The target is the cytochrome b5 heme-binding domain-containing protein from Ostreococcus.

Target sequence: MATRDGDGDAATTFTPATLRALVERSNGALCAFACDGVVFDATLGKDFYGVGGPYAALNGRDATRALATMKINVSDADEALGARGLTEEELKTLGEWRAKFESKYPRLGTFERRGEGN

Starting binder, a nanobody, numbered sequentially along its chain: QVQLQESGGGSVQAGGSLKLSCAASGRGIRVLFIGWFRQAPGQDREFVATINEDGSPYYADSVKGRFTISRDNAKNTGYLQMNSLKPEDTAVYYCAAIARNLYASGGIEDYWGQGTQVTVSS

Predicted complex (target, then binder):
């Protein structure tokens, strides 16, 4: 399921810090978040994901767990779990979110946690 | 074919109350999230309140303690009780929802209502 978004052949790998920095540097122009290991540019959905939207708190973050559990945000500790320990129903929900984003939004890269303790 | 219909808007004096409703019509849907946004003239649309399927509510700081969001899952309807209204609450209020289609292929989609006017006079 690799995608190319104009970054050449190598996928850009985001960490929690670099994803947050990317969104912060945009000064509200970019809505981007990670879902199930993929970073999406959701700016076309800014009514939901941008400043003032119900999911605005996910901007610049790993949204995997919030989306899988159908919450607008989760604690930093829960966010750090990503998809670990999700139920079968929650994993199905995550897959549905992932499919929606794949059909609507460009990929910016992949997401990995490094240097634990952010 | 899912539609969100807001109702309950209108005019009220400062200090008054209004209750907004947002009914999601359509068969074979499971409403996962219902929320309210508002837009005053010359301003960006802003978040007001949202309630998850499990009943967990979230509020913008500007409305905490005055507004209460609730939902009736059997009717696919969300409610926003607005108390102690102020002139600065004057805006068009939009319902928004995220829902799962229960058809075999499934899917999560987002929906917006057409908006209802709330006017609070001093």
């Amino acid at each position: 399921m690799a995608t190319r978004d104009g970054d050449g052949d190598a996928a850009t790998t985001f960490t929690p810090a670099t994803l947050r920095a990317l969104v912060e540097r945009s000064n509200g122009a970019l809505c981007a978040f990670a879902c199930d290991g993929v970073v999406f540019d959701a700016t076309l959905g800014k009514d939901f994901y941008g400043v003032g939207g119900p999911y605005a708190a996910l901007n610049g973050r790993d949204a995997t767990r919030a989306l899988a559990t159908m919450k607008i945000n989760v604690s930093d500790a829960d966010e750090a779990l990503g998809a670990r320990g999700l139920t079968e129903e929650e994993l199905k929900t995550l897959g549905e979110w992932r499919a929606k984003f794949e059909s609507k939004y460009p990929r910016l890269g992949t997401f990995e946690r490094r240097g634990e303790g952010n | 074919q899912v539609q969100l219909q807001e109702s309950g808007g209108g005019s009220v004096q400062a200090g008054g109350s209004l209750k907004l409703s947002c009914a999601a019509s359509g068969r074979g849907i499971r409403v996962l999230f219902i929320g309210w946004f508002r837009q005053a003239p010359g301003q960006d649309r802003e978040f007001v309140a949202t309630i998850n399927e499990d009943g967990s509510p979230y509020y913008a700081d500007s409305v905490k303690g005055r507004f209460t969001i609730s939902r009736d899952n059997a009717k696919n309807t969300g409610y926003l009780q607005m108390n102690s209204l102020k002139p600065e609450d004057t805006a068009v209020y939009y319902c928004a929802a995220i829902a799962r289609n229960l058809y075999a292929s499934g899917g999560i989609e987002d929906y917006w209502g057409q908006g209802t006017q709330v006017t609070v006079s001093s």

Nothing here is measured in a laboratory: the structures are computed, and each effect on binding is called from a structure prediction model's own score for the interface.

Q: The starting design is the first incumbent. A trial combines Asp54Gly and Tyr58Pro in CDR2 with Arg100Glu in CDR3. What happens?

A: The trio is predicted to diminish binding strongly, so the incumbent stays. In it, the binder's Arg100 forms a salt bridge with the target's Glu96 and a hydrogen bond to Thr93, while Tyr58 rests against Ile72; Asp54 has no steady partner. The variant's placement is too uncertain to read new contacts. A likely contributor is Glu100, whose negative charge would face Glu96, but the three substitutions are not separated.

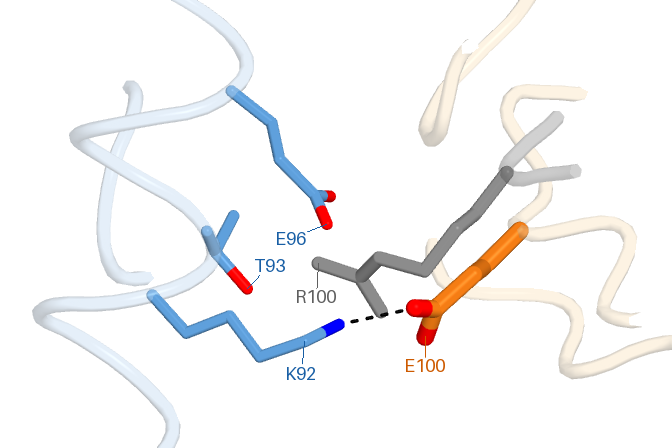
Arg100Glu in close-up, with the old side chain gray, the new one orange and the target's Lys92, Thr93 and Glu96 blue. Each close-up shows one of several predicted models, with close polar atoms joined by dashes; the text follows the consensus of the predictions, so the two can differ.

Q: Against the same incumbent, Asp54Tyr in CDR2 is paired with Gly107Met in CDR3. Do larger side chains help at these two positions?

A: No, this pair is predicted to diminish binding. Neither Asp54 nor Gly107 has a steady target contact in the incumbent, which is kept. The model does not settle on a placement for the variant, so the contacts cannot explain the loss or divide it between the two.

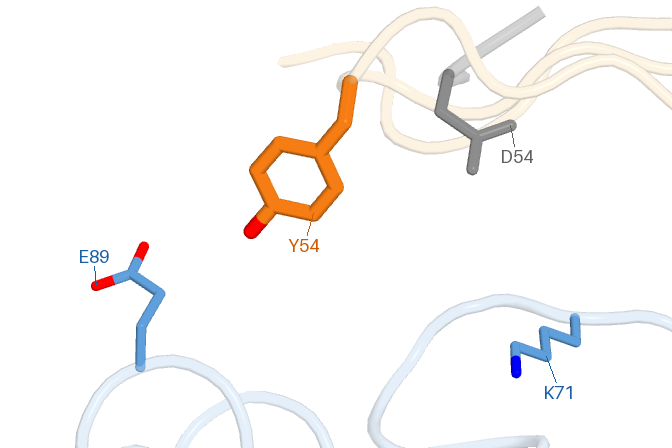
Asp54Tyr in close-up, with the target's Lys71 and Glu89.

Q: Next come two CDR3 substitutions, Ala97Phe and Ile108Met. How does the pair fare?

A: Binding is predicted to stay about the same, and the incumbent is retained. Met108 lies against the target's Glu96 and Trp97, just as Ile108 does, perhaps because both side chains are nonpolar and similar in size. Phe97 finds no steady partner, where Ala97 had only a faint touch on Phe48. Elsewhere, the binder's Phe33 gains Met70 and its Asp110 loses Phe48.

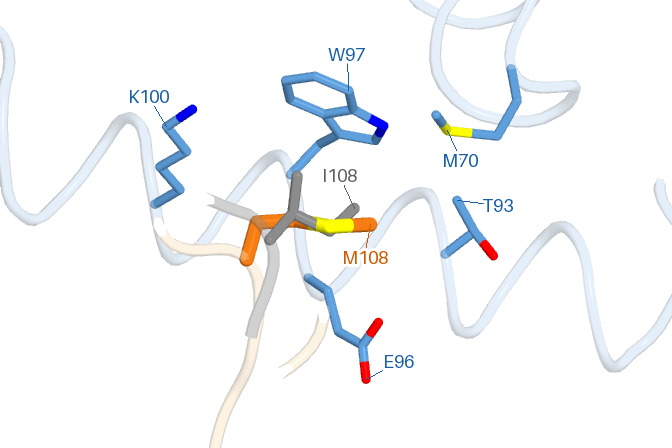
Ile108Met in close-up, with the target's Met70, Thr93, Glu96, Trp97 and Lys100.

Q: Position 108 is tested again, now as Ile108Trp, together with Ile98Leu, also in CDR3. What does the pair do?

A: It is predicted to diminish binding, and the incumbent stands. Trp108 reaches Met70 and hydrogen-bonds to Glu96 but gives up Trp97; Leu98 keeps Trp97 but loses Phe48. Other links vanish too: Arg30 to Glu89, Phe33 to Pro54, and the Arg100 hydrogen bond to Thr93. Tryptophan's bulk may disturb these neighbors, though Leu98 could share the blame.

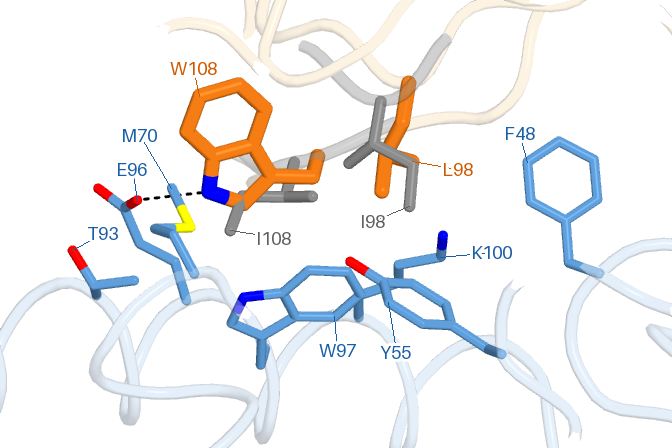
Ile108Trp and Ile98Leu in close-up, with the target's Phe48, Tyr55, Met70, Thr93, Glu96, Trp97 and Lys100.

Q: A single substitution in CDR2, Asn52Asp, swaps a neutral side chain for a negative one. Does the incumbent change?

A: It does not: binding is predicted to be about as strong as before. Asn52 hydrogen-bonds to the backbone of the target's Met70, whereas Asp52 only grazes that residue. The binder's Phe47 gains contact with Gly53, which may offset the lost hydrogen bond.

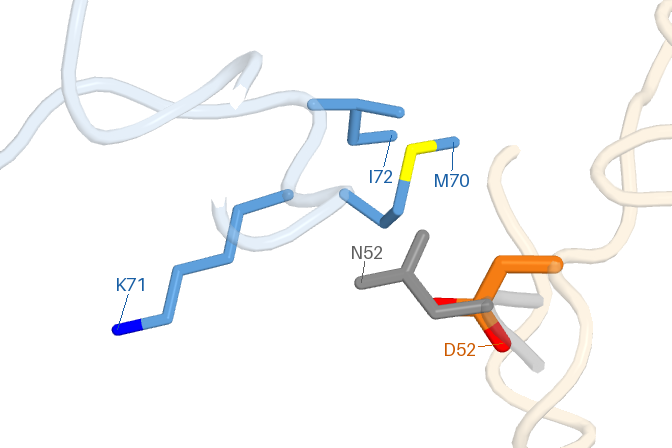
Asn52Asp in close-up, with the target's Met70, Lys71 and Ile72.

Q: Tyr58Lys in CDR2 joins Arg100Lys and Tyr111His in CDR3. Is lysine a fair stand-in for arginine at position 100?

A: The trio is predicted to diminish binding, leaving the incumbent in place. Lys100 keeps the salt bridge with Glu96 but loses the hydrogen bond to Thr93, plausibly because lysine has fewer hydrogen-bonding groups than arginine. Lys58 still lies against Ile72, and position 111 has no steady contact either way. The loss cannot be pinned on one substitution.

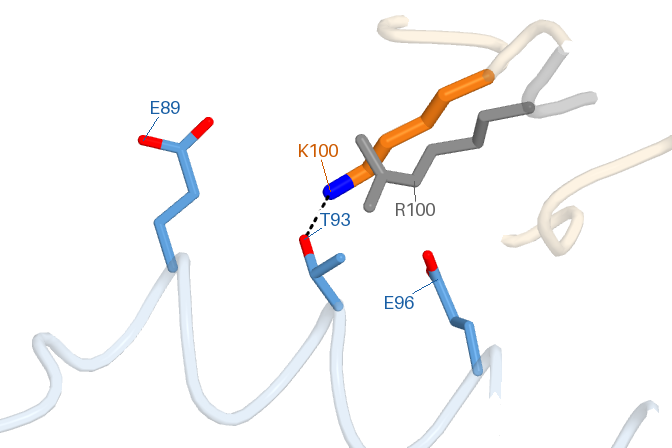
Arg100Lys in close-up, with the target's Glu89, Thr93 and Glu96.

Q: Two charged CDR3 residues become nonpolar: Arg100Val and Asp110Phe. What follows?

A: This pair, too, is predicted to diminish binding, and the incumbent survives. There, Arg100 engages Thr93 and Glu96, while Asp110 touches Phe48 and forms salt bridges with Lys100 and Lys104. Neither valine nor phenylalanine can form a salt bridge, which may explain the loss. The variant's own placement is uncertain, and the two effects are not separated.

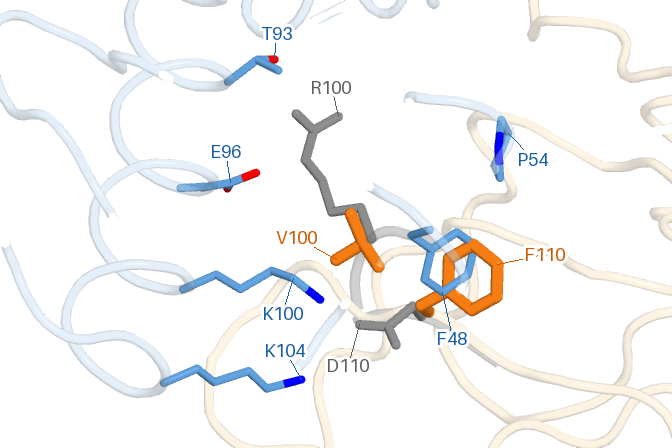
Asp110Phe and Arg100Val, laid onto the earlier design's pose, with the target's Phe48, Pro54, Thr93, Glu96, Lys100 and Lys104.

Q: Threonine now replaces two charged residues: Arg30Thr in CDR1 and Asp110Thr in CDR3. Does removing both charges cost binding?

A: On the contrary, the pair is predicted to boost binding and becomes the incumbent. The Arg30 salt bridge with Glu89 disappears, as do those from Asp110 to Lys100 and Lys104. Thr110 instead rests against Phe48 and Trp97, and an uncharged side chain may suit those aromatic neighbors better. Binder residues Arg45 and Trp112 also gain hydrogen bonds to the target's backbone, at Asp47 and Gly52 for Arg45 and at Asp47 for Trp112. Which substitution matters more is unresolved.

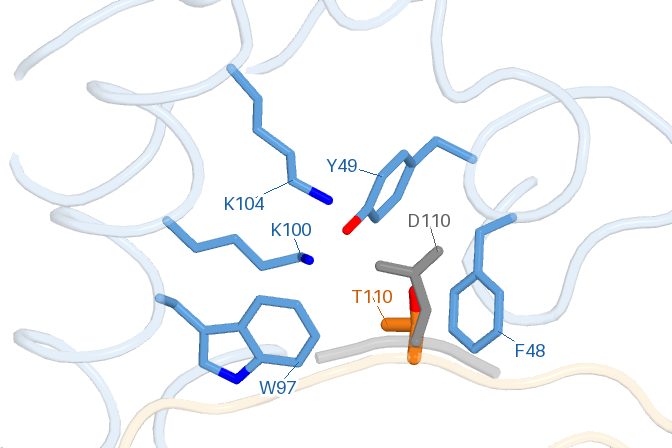
Asp110Thr in close-up, with the target's Phe48, Tyr49, Trp97, Lys100 and Lys104.

Q: With Thr30 and Thr110 in place, Ala99Val adds a little bulk in CDR3. Does it matter?

A: Yes, this lone substitution is predicted to boost binding, and it is carried forward. Yet neither Ala99 nor Val99 has a steady target contact, so the contacts do not explain the gain.

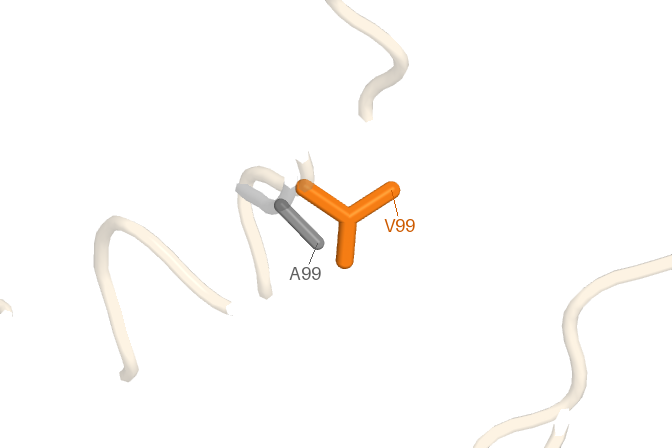
Ala99Val in close-up, where no target residue is close enough to be drawn.

Q: Thr50Val and Tyr58Arg in CDR2 are combined with Ala96Leu in CDR3. How does the new incumbent take them?

A: Badly: the trio is predicted to diminish binding strongly and is dropped. In the incumbent, Thr50 lightly touches Ile72, Tyr58 lies against the same residue, and Ala96 sits on Phe48. No reliable placement emerges for the variant, so the cause stays open; a charged Arg58 beside nonpolar Ile72 is one plausible problem.

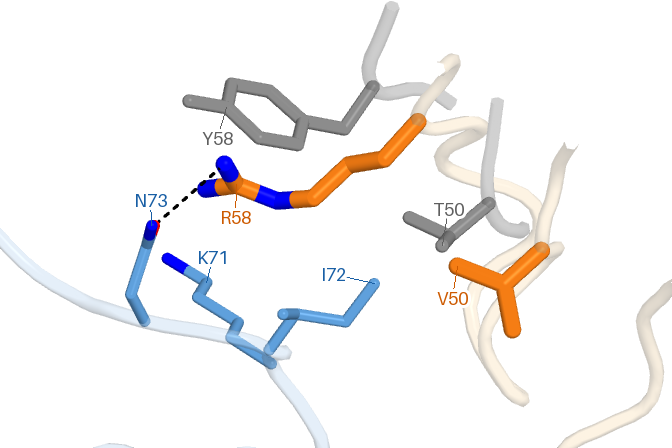
Tyr58Arg and Thr50Val in close-up, with the target's Lys71, Ile72 and Asn73.

Q: Thr30Arg restores the original CDR1 residue, alongside Ile98Pro and Asn101Leu in CDR3. What is the result?

A: Together they are predicted to boost binding, and the trio forms the new incumbent. Arg30 regains its salt bridge with Glu89, a natural pairing of opposite charges. Pro98 keeps Met70 but gives up Phe48, Tyr55 and Trp97, and Leu101, like Asn101, has no steady contact. Phe33 gains Tyr55, while Asn52 moves from Met70 to Lys71. The shares of the three are unknown.

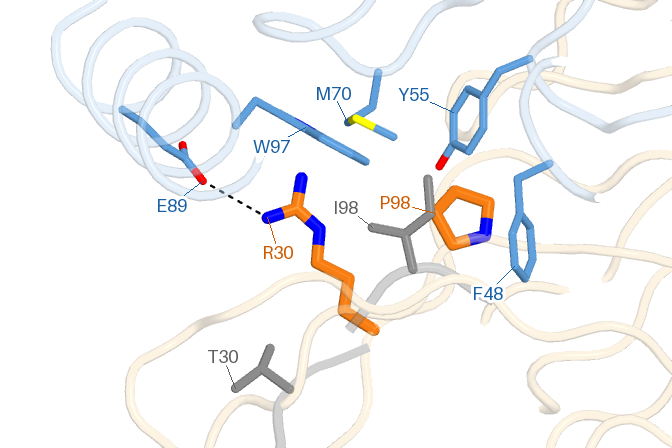
Ile98Pro and Thr30Arg in close-up, with the target's Phe48, Tyr55, Met70, Glu89 and Trp97.

Q: Leu32Asn and Phe33Ile in CDR1 meet Pro98Arg in CDR3. Can this region accept them?

A: Apparently not, as the trio is predicted to diminish binding strongly; the incumbent remains. Leu32 and Pro98 both lie against Met70, and Phe33 covers Pro54, Tyr55, Met70 and Ile72. Putting polar Asn32 and charged Arg98 near this largely nonpolar surface probably hurts, but the variant has no dependable placement and the effects are not separated.

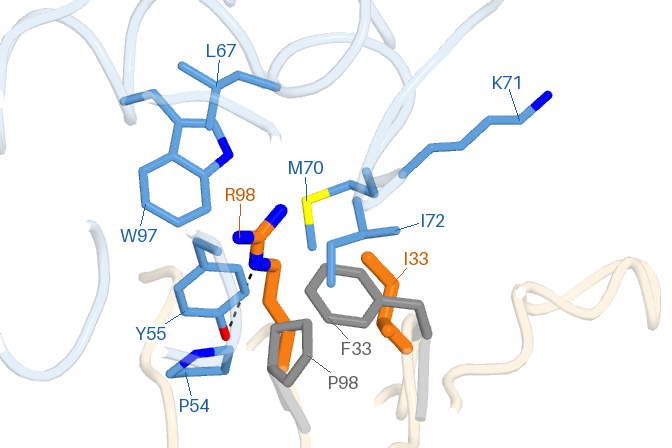
Phe33Ile and Pro98Arg in close-up, with the target's Pro54, Tyr55, Leu67, Met70, Lys71, Ile72 and Trp97.

Q: Phe33 changes again, to leucine, together with Gly107Tyr in CDR3. Is another nonpolar residue enough at position 33?

A: The pair is predicted to diminish binding strongly, and the incumbent holds. Leu33 retains Met70 but loses Pro54, Tyr55 and Ile72, perhaps because it is smaller and lacks an aromatic ring. Position 107 only brushes Glu96 before and after. Since the two arrive together, Tyr107 cannot be cleared.

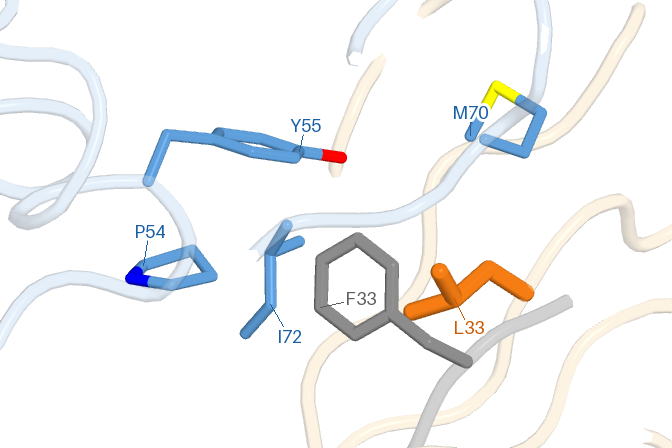
Phe33Leu in close-up, with the target's Pro54, Tyr55, Met70 and Ile72.

Q: Arg30Ile tests CDR1 position 30 by itself. What does the incumbent lose or gain?

A: It loses: the substitution is predicted to diminish binding and is not kept. Arg30's salt bridge with Glu89 goes, and Ile30 finds no steady partner. An uncharged side chain cannot replace that charge pairing, which probably accounts for at least part of the drop.

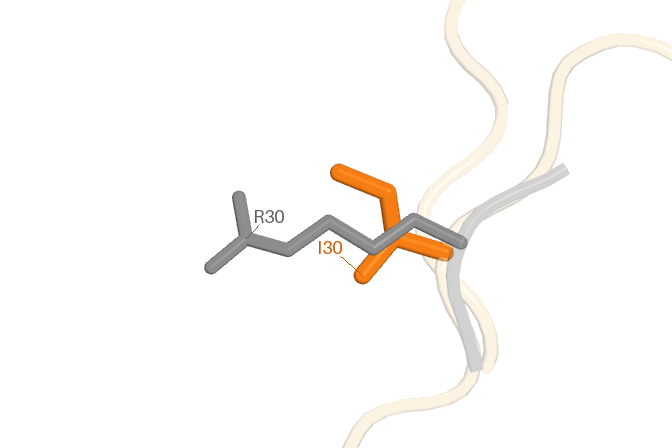
Arg30Ile, with the old binder laid onto the new pose and no target residue close enough to be drawn.

Q: Thr50Pro is also made alone, in CDR2. How much can one small residue matter?

A: A great deal, it seems, since binding is predicted to diminish strongly; the incumbent stays. Thr50 merely skims Asn73, so lost contact is a poor explanation. Proline's rigid backbone may disturb the loop, but the variant's uncertain placement leaves that untested.

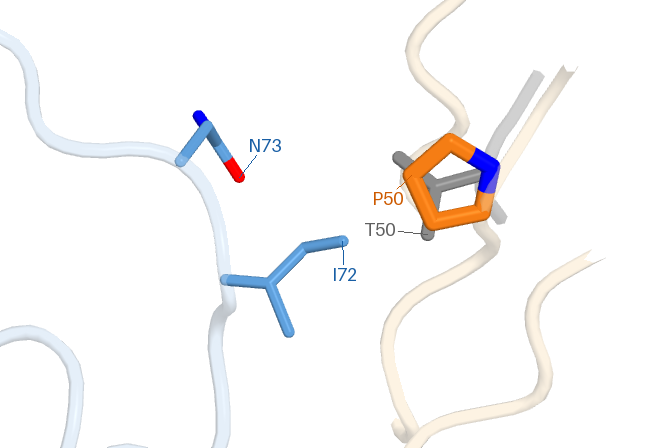
Thr50Pro in close-up, with the target's Ile72 and Asn73.

Q: Asn52Asp returns, this time on the current incumbent. Does it behave as it did on the starting design?

A: No, here it is predicted to diminish binding strongly, and the incumbent is kept. Asn52 rests against Lys71; Asp52 only skims Met70 and Lys71. The binder shifts, Phe33 loses Pro54, and Phe37 loses Gly52 and Gly53. Charge alone does not explain this, as aspartate should attract lysine; the lost aromatic contacts may matter more.

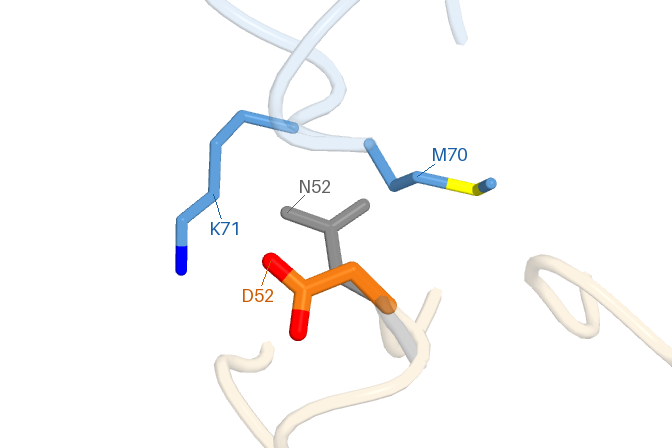
Asn52Asp, with the old binder laid onto the new pose and the target's Met70 and Lys71 drawn.

The best design carries Ile98Pro, Ala99Val, Asn101Leu and Asp110Thr, and is predicted to bind far better than the start: QVQLQESGGGSVQAGGSLKLSCAASGRGIRVLFIGWFRQAPGQDREFVATINEDGSPYYADSVKGRFTISRDNAKNTGYLQMNSLKPEDTAVYYCAAPVRLLYASGGIETYWGQGTQVTVSS

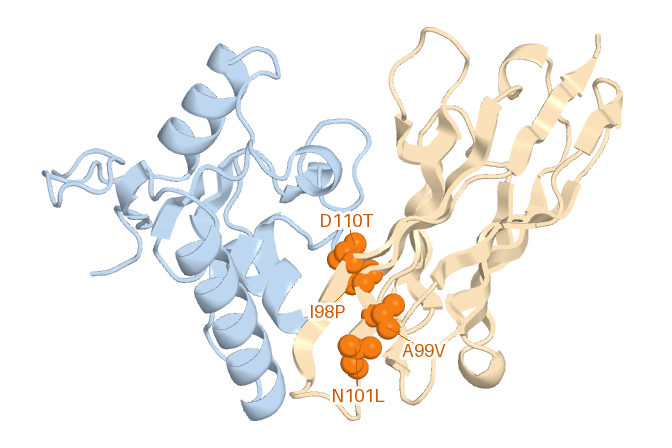
The whole complex, with the target pale blue, the binder pale orange and the side chains that differ from the start shown as orange spheres.

Q: What does this target want from a binder?

A: The predictions favor an aromatic Phe33 over Pro54, Tyr55, Met70 and Ile72, with nonpolar Leu32 beside it; isoleucine and leucine at 33 appear only in losing combinations. They favor positive charge at two places: Arg30 facing Glu89, supported by a single substitution although Thr30 was tolerated in one winning pair, and Arg100 facing Glu96 and Thr93, where glutamate, lysine and valine all came in losing groups. Position 110 seems to suit small, uncharged threonine near Phe48, and position 98 proline against Met70, though both arrived in combinations. Val99 helps alone, for no visible reason. At 108, isoleucine and methionine look interchangeable, while tryptophan came with a loss. It seems best to avoid proline at 50, to keep Asn52 in the improved design, and to be wary of replacing Tyr58 or enlarging Gly107, whose substitutions were never tested alone.